Designing a minibinder against a Bacillota capsid protein

The site on this capsid protein from Bacillota poses a mixed chemical problem. It offers a strand with backbone groups available for hydrogen bonding, a helical surface where hydrophobic side chains lie among charged ones, and a glycine-rich loop. A binder has to cover the greasy parts while compensating any polar group that it takes out of water.

The target sequence is: MAINSFSEKVTKFIPILDLIYEQASVTSDMDDATLATQFVGTNKIKLPKISVDGAGNYDRDTGYTQGAASVTWEEHTLQYDRGRKFRIDVIDNDEVAFDLYRQVASEYVRTKEVPEIDAVRFAEIYSAATRSGTLATVATKDLTSSDSIISLFDVAESAMNEKDVPQEGRVLYVTNEVYRMLKSDAAISRRIDVGQANTDIDRRIEMLDGITPIVKVPQTRFNSLIQLNDGTTAGQTAGGFQTITGNKPINFVYALKSAIHAVIKRNADKIITPDANQSADAYDIFYRMHHDLIVKDNETAGIYIHTKATAQA

The starting binder, 63 residues long, is: RVILEMEFYSKDEAEDFKQHLKRALRKMVKDAKEKDGRDLEAEIELFQESDNLYVIRITLTER

This is the structural model for those sequences.
Amino acid sequence: MAINSFSEKVTKFIPILDLIYEQASVTSDMDDATLATQFVGTNKIKLPKISVDGAGNYDRDTGYTQGAASVTWEEHTLQYDRGRKFRIDVIDNDEVAFDLYRQVASEYVRTKEVPEIDAVRFAEIYSAATRSGTLATVATKDLTSSDSIISLFDVAESAMNEKDVPQEGRVLYVTNEVYRMLKSDAAISRRIDVGQANTDIDRRIEMLDGITPIVKVPQTRFNSLIQLNDGTTAGQTAGGFQTITGNKPINFVYALKSAIHAVIKRNADKIITPDANQSADAYDIFYRMHHDLIVKDNETAGIYIHTKATAQA
Amino acid sequence: RVILEMEFYSKDEAEDFKQHLKRALRKMVKDAKEKDGRDLEAEIELFQESDNLYVIRITLTER
């Protein structure tokens, strides 16, 4: 019973790791729990894309125009399947062993898993924004101190409004550099006479126009093109993720939240008990996570992404 | 006595994670003393097991 008790505790800890992820991620608000339930037992689903003809003029002889509704199917596969092995020698106290596992797994999620998930998600948003038939807007510029960040946000807002994207539910993700430029714009126009010790030029800008939240994203997680390292292939031995040639770092993403659907599933995929373990007298825990980010073809209009113009060499 | 091991293929990744672990385990040991009256000692080792394999080993001992 003690061996089963440890394995049961490990399995029951998975929901707690989900909470740690939610607190640490800058993209957890993209999670679509309803869509995630469709991936139970599968990594591939088909989503209907419904198109309906616009209204036509009424004709007294033929009645209403014959409008067509057409359905095509989008196929989506969870692309990302990542794992980590933990080995725990069961010499003594299962309670202490679980407490150690809990601390290590929590720290792994917070410091390694979350940055990778965030980075993948922004790269996937760029991929969605550039795929064939996209309705997204992609803009590029190498920003300088002469650029007005407020003007760039106004251009993005105008572009989204011209596509009839709802104004409520939009979000703005920015680099720390772009956020600093925004603060300088506001501060310079109001309070630059004196750099006094008690002068607070700018405290915090949390919302654009009082309705659009501003979320700061570290540049390492905010790139158009990344590679996930498998840990074994030459050039990928570092593990984690990296940017690669052709990457255009992202300046900002202006998006409708409801256009972006992130899915994440965690489990303790396999727990090998000491009795079954060929390699050691220990528990081997194979932690596994499946995730992806989905933007439906008809929802790509809800994405405005702005990158640097110069690609990484 | 409890031993936990994690494998890494990059020394830099392993060193970075080790620093995060030091703080987390120090707090765990402190909480165990204050909340449960347990005297735990945590030792963290990072070593190269082979050319491209680095291991973090945590040894937790009750005194």
């Amino acid at each position: 019973m003690a061996i089963n008790s440890f394995s049961e505790k490990v399995t029951k800890f998975i929901p707690i790791l989900d909470l740690i992820y939610e607190q640490a991620s800058v993209t957890s608000d993209m999670d679509d729990a309803t869509l995630a339930t469709q991936f139970v037992g599968t990594n591939k689903i088909k989503l209907p894309k419904i198109s309906v003809d616009g209204a036509g003029n009424y004709d007294r002889d033929t009645g209403y125009t014959q409008g067509a509704a057409s359905v095509t199917w989008e196929e989506h596969t969870l692309q990302y399947d990542r794992g980590r092995k933990f080995r725990i020698d069961v010499i003594d106290n299962d309670e202490v062993a679980f407490d150690l596992y809990r601390q290590v797994a929590s720290e792994y999620v917070r410091t390694k898993e979350v940055p990778e998930i965030d980075a993948v998600r922004f790269a996937e948003i760029y991929s969605a924004a550039t795929r064939s038939g996209t309705l997204a807007t992609v803009a590029t510029k190498d920003l300088t101190s002469s650029d007005s960040i407020i003007s760039l946000f106004d251009v993005a807002e105008s572009a989204m409004n011209e596509k009839d994207v709802p104004q409520e539910g939009r979000v703005l993700y920015v680099t720390n550099e772009v956020y600093r430029m925004l603060k300088s714009d506001a501060a310079i126009s109001r309070r630059i006479d004196v750099g006094q010790a008690n002068t607070d030029i700018d405290r915090r800008i949390e919302m654009l126009d009082g309705i659009t939240p501003i979320v700061k994203v570290p540049q390492t997680r905010f790139n158009s093109l990344i590679q996930l390292n498998d840990g074994t292939t030459a050039g990928q031995t570092a593990g984690g993720f990296q940017t690669i040639t052709g990457n255009k770092p992202i300046n900002f993403v202006y998006a409708l939240k409801s256009a972006i659907h992130a899915v994440i599933k965690r489990n303790a995929d396999k727990i090998i008990t000491p009795d079954a373990n060929q390699s050691a007298d220990a528990y081997d825990i194979f932690y596994r996570m499946h995730h992806d980010l989905i933007v439906k073809d008809n929802e790509t209009a809800g994405i405005y992404i702005h990158t640097k113009a110069t690609a990484q060499a | 006595r409890v031993i936990l091991e994690m494998e890494f293929y990059s020394k830099d990744e392993a060193e970075d994670f080790k620093q995060h672990l030091k703080r987390a385990l120090r707090k765990m040991v402190k909480d165990a003393k204050e909340k449960d009256g347990r005297d735990l000692e945590a030792e963290i080792e990072l070593f190269q097991e082979s050319d491209n394999l680095y291991v973090i080993r945590i040894t937790l001992t009750e005194r």

All structures and effects on binding here are computed, presumably reasonable guesses rather than measurements.

In the starting model, the binder's first strand pairs with the target's, with backbone hydrogen bonds from Ile3 to target Asp89 and from Glu5 to target Arg87. Binder Val2, Leu4 and Met6 rest on a largely hydrophobic surface that includes target Phe86, Ile88, Val96, Leu100 and Val104. The binder's first helix adds Phe17, His20, Leu21 and Met28, while its Glu13 and Asp16 form salt bridges with target Arg84 and Lys112, respectively. This design is the current lead as the trials begin.

Trial 1. For the R1G variant, the predicted strength of binding persists. The binder's first residue hydrogen-bonds to target Asp92 through its backbone, which glycine does too, while adding a backbone bond to target Ile91. The arginine side chain seems dispensable, but the substitution is not carried forward.

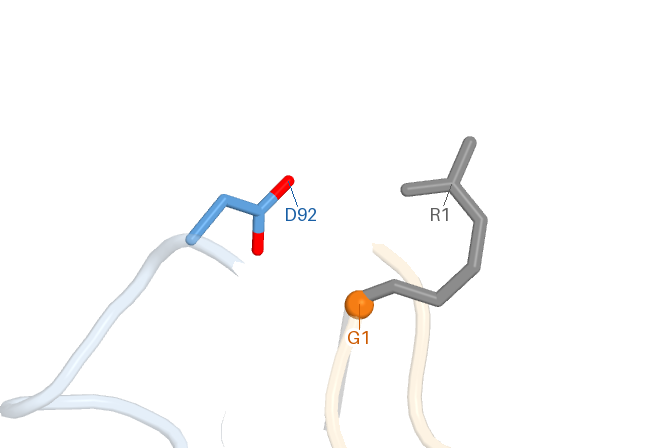
R1G beside target Asp92, with the old side chain in gray, the new residue in orange and the target in blue. The close-ups each come from a single predicted structure, whose polar contacts are dashed; the discussion ignores those that don't recur across predictions.

Trial 2. The V2L+L4Y+Y9S variant is predicted to bind far less strongly than the current lead, and cannot be placed reliably on the target. In the lead, binder Val2 touches target Val96 and Ala97, binder Tyr9 lies against target Gly231, and binder Leu4 sits among target Ile88, Leu100, Tyr101 and Val104. A larger, hydroxyl-bearing tyrosine may fit that hydrophobic pocket badly, though any of the substitutions could be responsible.

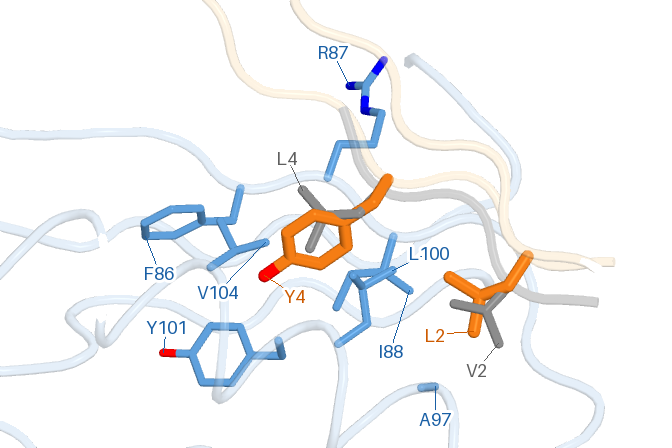
L4Y and V2L, with target Ile88, Ala97, Leu100, Tyr101 and Val104.

Trial 3. Should S10A be made, recognition of the target is expected to improve. This residue lies in the loop between the binder's first strand and first helix, and rests against target Ala238 both before and after. The contacts alone do not explain the gain, but a methyl group may be cheaper to bury there than a hydroxyl. The S10A variant becomes the current lead.

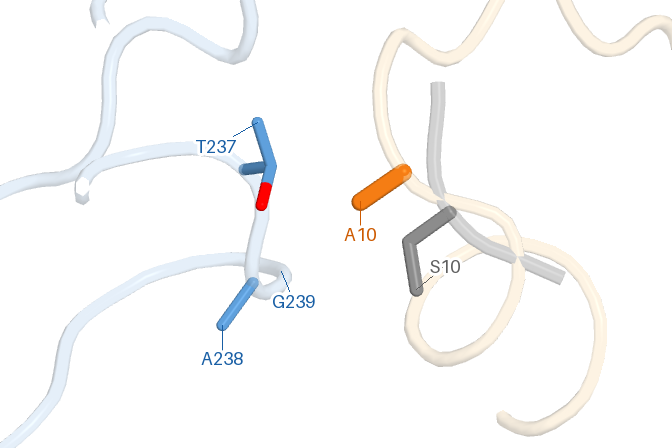
S10A beside target Thr237, Ala238 and Gly239.

Trial 4. When you put E7D+E13W+L21R into the binder, predicted affinity falls steeply, and no dependable binding mode remains. In the lead, binder Glu7 and Glu13 form salt bridges with target Lys85 and Arg84, and binder Leu21 lies against target Val104 and Glu107. Shortening one acid, replacing the other with a bulky indole and bringing a charge up to a valine could each be costly.

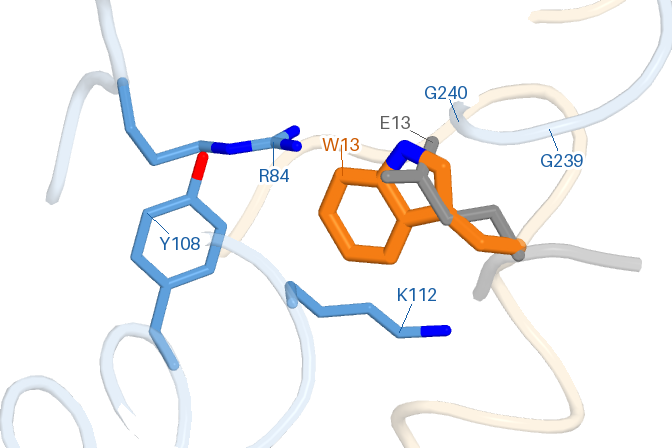
E13W laid onto the earlier design's pose, with target Arg84, Tyr108, Lys112, Gly239 and Gly240.

Trial 5. For the F8Q+E13L+N52T variant, the computed strength of binding shrinks greatly. Target Arg84 loses its salt bridge with binder Glu13, and Gln8 only grazes it where Phe8 packed against it. Binder Leu13 still meets target Gly239, while loop position 52 gives up a marginal contact with target Gly231. Binder Met6 and Phe17 also slip off target Val104. Stripping the arginine of its partners is a plausible cause, though it is not isolated here.

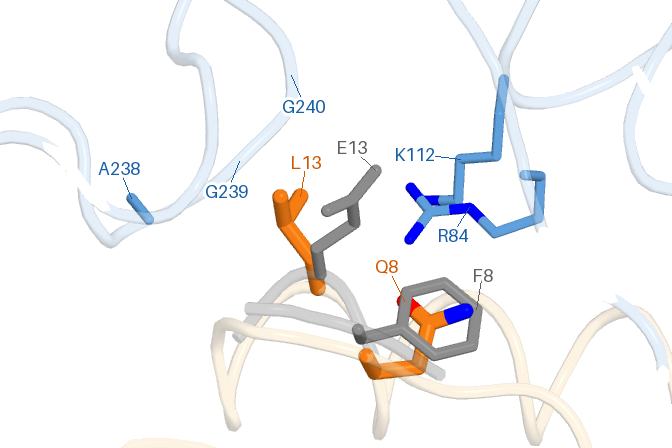
E13L and F8Q, with target Arg84, Lys112 and Ala238 to Gly240.

Trial 6. The Y9P variant is modelled to bind about as strongly as the current lead. Tyrosine in this binder loop lies against target Gly231, whereas proline merely brushes that region. Meanwhile binder Glu13 gains a backbone hydrogen bond with target Ala238, and binder Asn52 reaches target Thr232. These changes may offset one another, and the lead keeps its tyrosine.

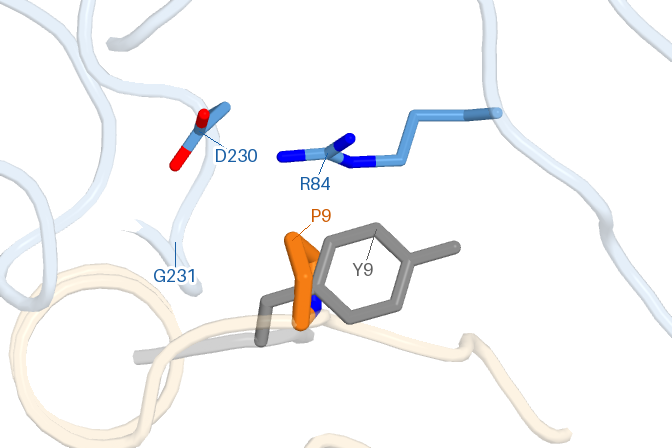
Y9P near target Arg84, Asp230 and Gly231.

Trial 7. Should I3R+M6I+L21M be made, predicted recognition continues essentially unaltered. Binder Arg3 keeps the backbone bond to target Asp89, which needs no particular side chain. Binder Ile6 retains target Arg84, Phe86 and Val104 and adds Tyr108, and binder Met21 covers the same residues as leucine did. Elsewhere, binder Glu7 engages target Lys85 more fully, while binder Leu60 leaves target Val96. The hydrophobic exchanges appear tolerated together, but none is adopted.

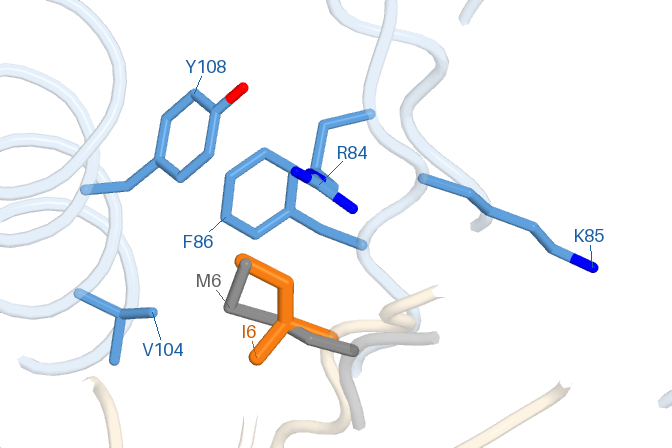
M6I among target Arg84, Lys85, Phe86, Val104 and Tyr108.

Trial 8. When you put L21Q into the binder, modelled affinity falls. From the first helix, glutamine still touches target Val104 and even hydrogen-bonds to target Gln103, but it loses leucine's packing against target Glu107. The new bond probably fails to repay the cost of desolvating an amide beside a hydrophobic surface.

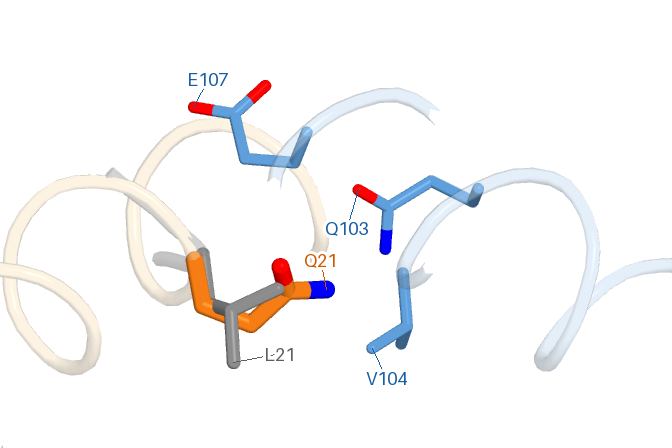
L21Q with target Gln103, Val104 and Glu107.

Trial 9. For the L25G variant, the predicted strength of binding shrinks. Binder Leu25 only skims target Leu100, so little direct contact is lost, although binder Leu60 also comes away from target Val96. Glycine favors helices poorly and leaves a gap where leucine stood, so the likelier cost is to the binder's own fold, which supports the interface.

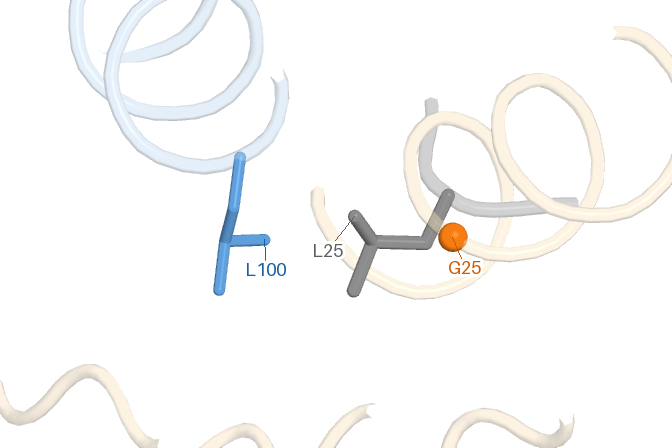
L25G near target Leu100.

Trial 10. The L21F variant is expected to bind less strongly than the current lead. The ring reaches target Leu100 and Gln103 as well as Val104 and Glu107, but binder Met6 loses target Val104 and binder His20 loses target Glu107. Phenylalanine seems to crowd its neighbors off the surface. Together with the glutamine result, this suggests that position 21 is sensitive to shape as well as polarity.

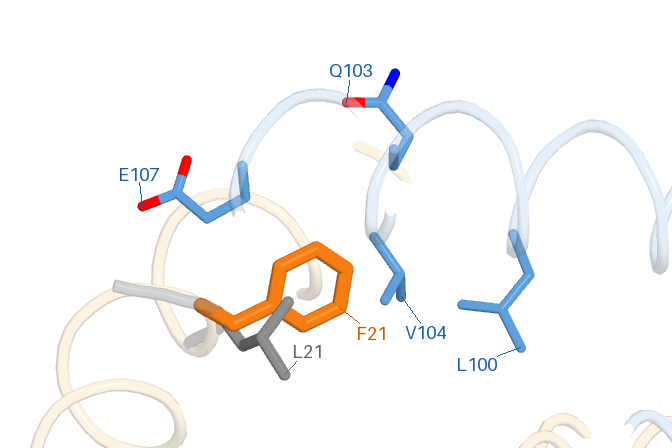
L21F with target Leu100, Gln103, Val104 and Glu107.

Trial 11. Should F17M be made, recognition is predicted to stay much the same. Methionine at this helix position keeps the contacts with target Glu107, Tyr108 and Lys112, giving up only Val104. A flexible hydrophobic chain can apparently stand in for the ring, though with no advantage, so Phe17 stays in the binder.

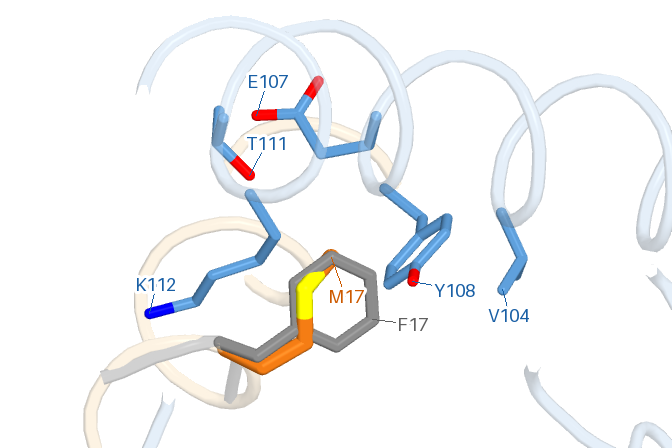
F17M among target Val104, Glu107, Tyr108, Thr111 and Lys112.

Trial 12. When you put D12Y+A24L+M28F into the binder, computed affinity holds. All three lie in the first helix. Tyr12 trades aspartate's hydrogen bond to the backbone of target Gly239 for packing against target Gln236 and Thr237, while binder Leu24 extends to target Gln103 and binder Phe28 to target Val96. However, binder Val2 loses that same valine, and binder Tyr9 leaves target Gly231. The extra bulk seems mainly to redistribute contact, and the lead is unchanged.

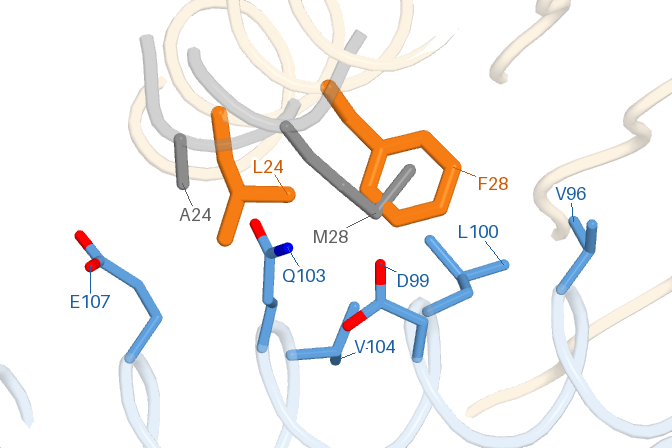
M28F and A24L, with target Val96, Asp99, Leu100, Gln103 and Glu107.

Trial 13. For the A10K variant, the modelled strength of binding shrinks. Alanine sits against target Ala238, whereas lysine finds no lasting partner, and binder Met6 loses target Val104. Since alanine also outperforms serine, the close approach to the target's loop probably suits a small residue with no polar side chain.

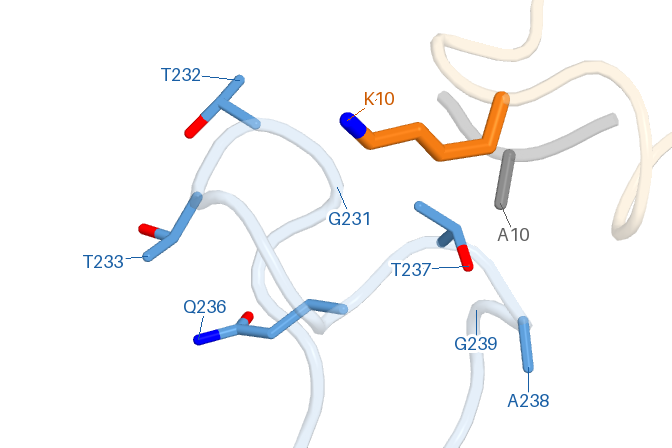
A10K beside the target loop, including Gly231, Thr232, Thr237, Ala238 and Gly239.

Trial 14. The V2K+D12F+L21I variant is predicted to bind far less strongly than the current lead. Binder Lys2 forms a salt bridge with target Asp92, but abandons valine's hydrophobic contacts with target Val96 and Ala97. Binder Phe12 cannot make the side-chain hydrogen bond to target Gly239. Binder Ile21 keeps leucine's partners, yet Met6 and Leu60 lose target Val104 and Val96, respectively. The lost packing and hydrogen bond may outweigh the new ion pair, with no single substitution clearly to blame.

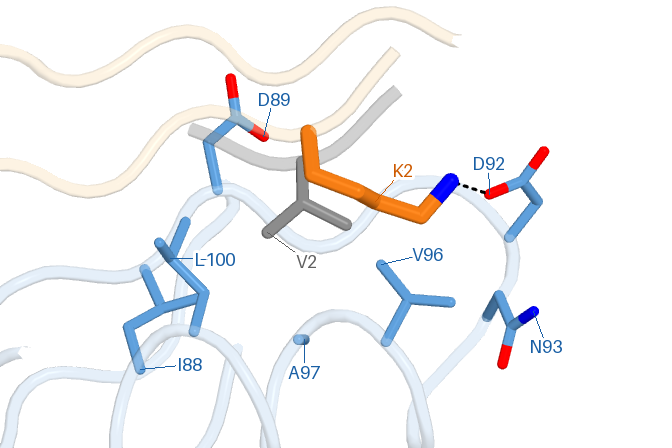
V2K with target Asp92, Asn93, Val96 and Ala97.

Trial 15. Should E5G+E7L+H20M be made, recognition is expected to deteriorate sharply. The strand pairing survives, but binder Leu7 can only pack against target Lys85 where glutamate formed a salt bridge. On the helix, Met20 keeps target Thr111 and loses target Glu107, and binder Met6 again leaves target Val104. Glycine may also loosen the binder's strand, so several costs could be adding up.

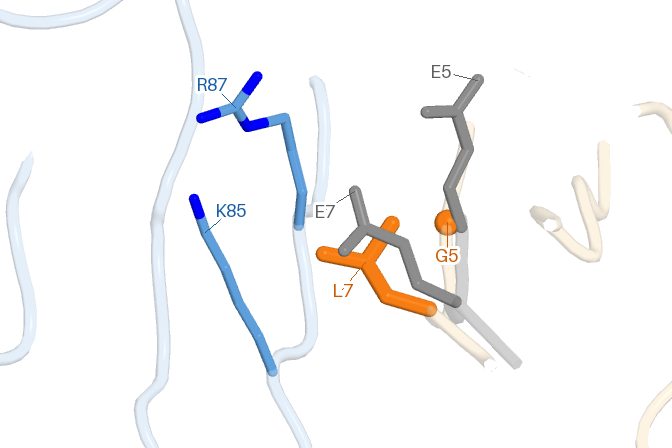
E7L and E5G opposite target Lys85 and Arg87.

Trial 16. When you put F17Y+R38K+I58K into the binder, predicted affinity falls a long way, and the binder's placement becomes uncertain. In the lead, Ile58 on the third strand touches target Leu100, an unpromising neighbor for a lysine charge. Tyrosine at position 17 would add a hydroxyl near target Val104 and Tyr108, a demand that methionine did not make. Binder Arg38 only skirts target Asn93 and Val96, so its replacement looks milder, but the effects cannot be separated.

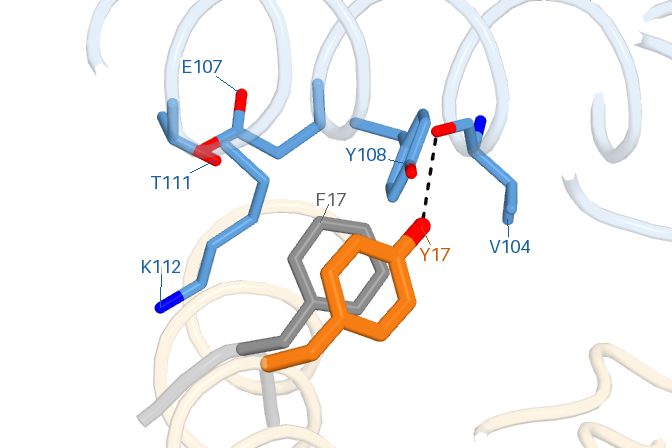
F17Y with target Val104, Glu107, Tyr108, Thr111 and Lys112.

Trial 17. For the R1G+A10G+M28F variant, the predicted strength of binding grows. Binder Gly1 adds a backbone bond to target Ile91, and Phe28 covers target Asp99, Leu100 and Gln103, as methionine did. Binder Gly10 touches the target loop only lightly, but its neighbors Asp12 and Glu13 gain backbone bonds with target Ala238, and Glu13 also bonds to the backbone of target Gly240. Binder Tyr9 and Leu60 lose target Gly231 and Val96, respectively. Glycine at position 10 may let the start of the helix settle against the loop. That would fit the earlier neutral results with R1G alone and M28F in company, but A10G is never tested by itself. All three substitutions are carried forward.

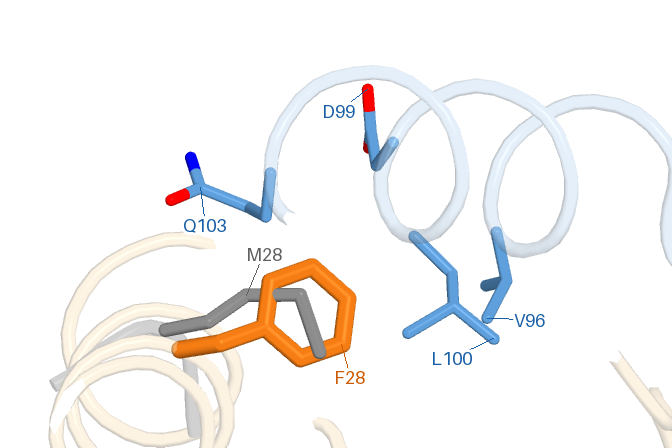
M28F with target Val96, Asp99, Leu100 and Gln103.

The best design overall is that of trial 17, which differs from the start by R1G+S10G+M28F. It is predicted to bind far better than the starting design, and its interface is modelled with confidence.

Its sequence is: GVILEMEFYGKDEAEDFKQHLKRALRKFVKDAKEKDGRDLEAEIELFQESDNLYVIRITLTER

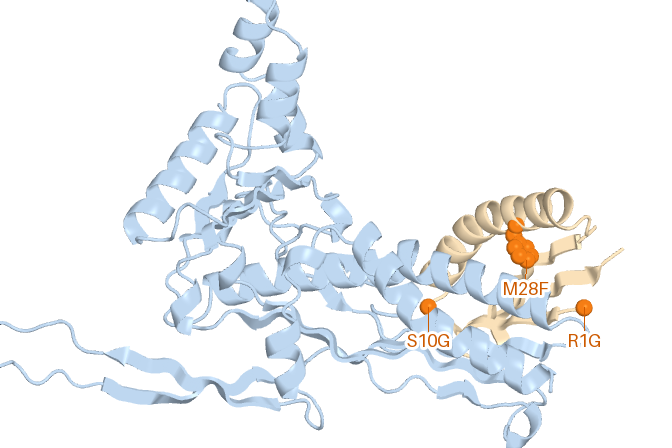
The whole final complex, with the target in pale blue, the binder in pale orange and the side chains that differ from the start as orange spheres.

The predictions favor a binder whose first strand pairs with the target backbone at Arg87 and Asp89 and presents hydrophobic side chains of moderate size at positions 2, 4 and 6. Binder positions 17, 21, 28, 58 and 60 complete the nonpolar cover around target Leu100, Val104 and Tyr108. Phenylalanine or methionine serves at 17 and 28. Position 21 does well with leucine and appears to tolerate methionine, but glutamine and phenylalanine both weaken predicted binding despite making new contacts. Binder Leu25 is worth keeping, probably as support for the helix.

Around this core, the predictions favor keeping acids at binder positions 7, 13 and 16, facing target Lys85, Arg84 and Lys112, with binder Phe8 against the arginine. That advice rests on modelled contacts and combined substitutions. The evidence is more direct at binder position 10, where alanine beats both serine and lysine, and where the best design has glycine and hydrogen-bonds its nearby helix backbone to the target loop. The things to avoid are a long charged residue at position 10, glycine at position 25 and, more tentatively, charges or hydroxyls in the hydrophobic patch.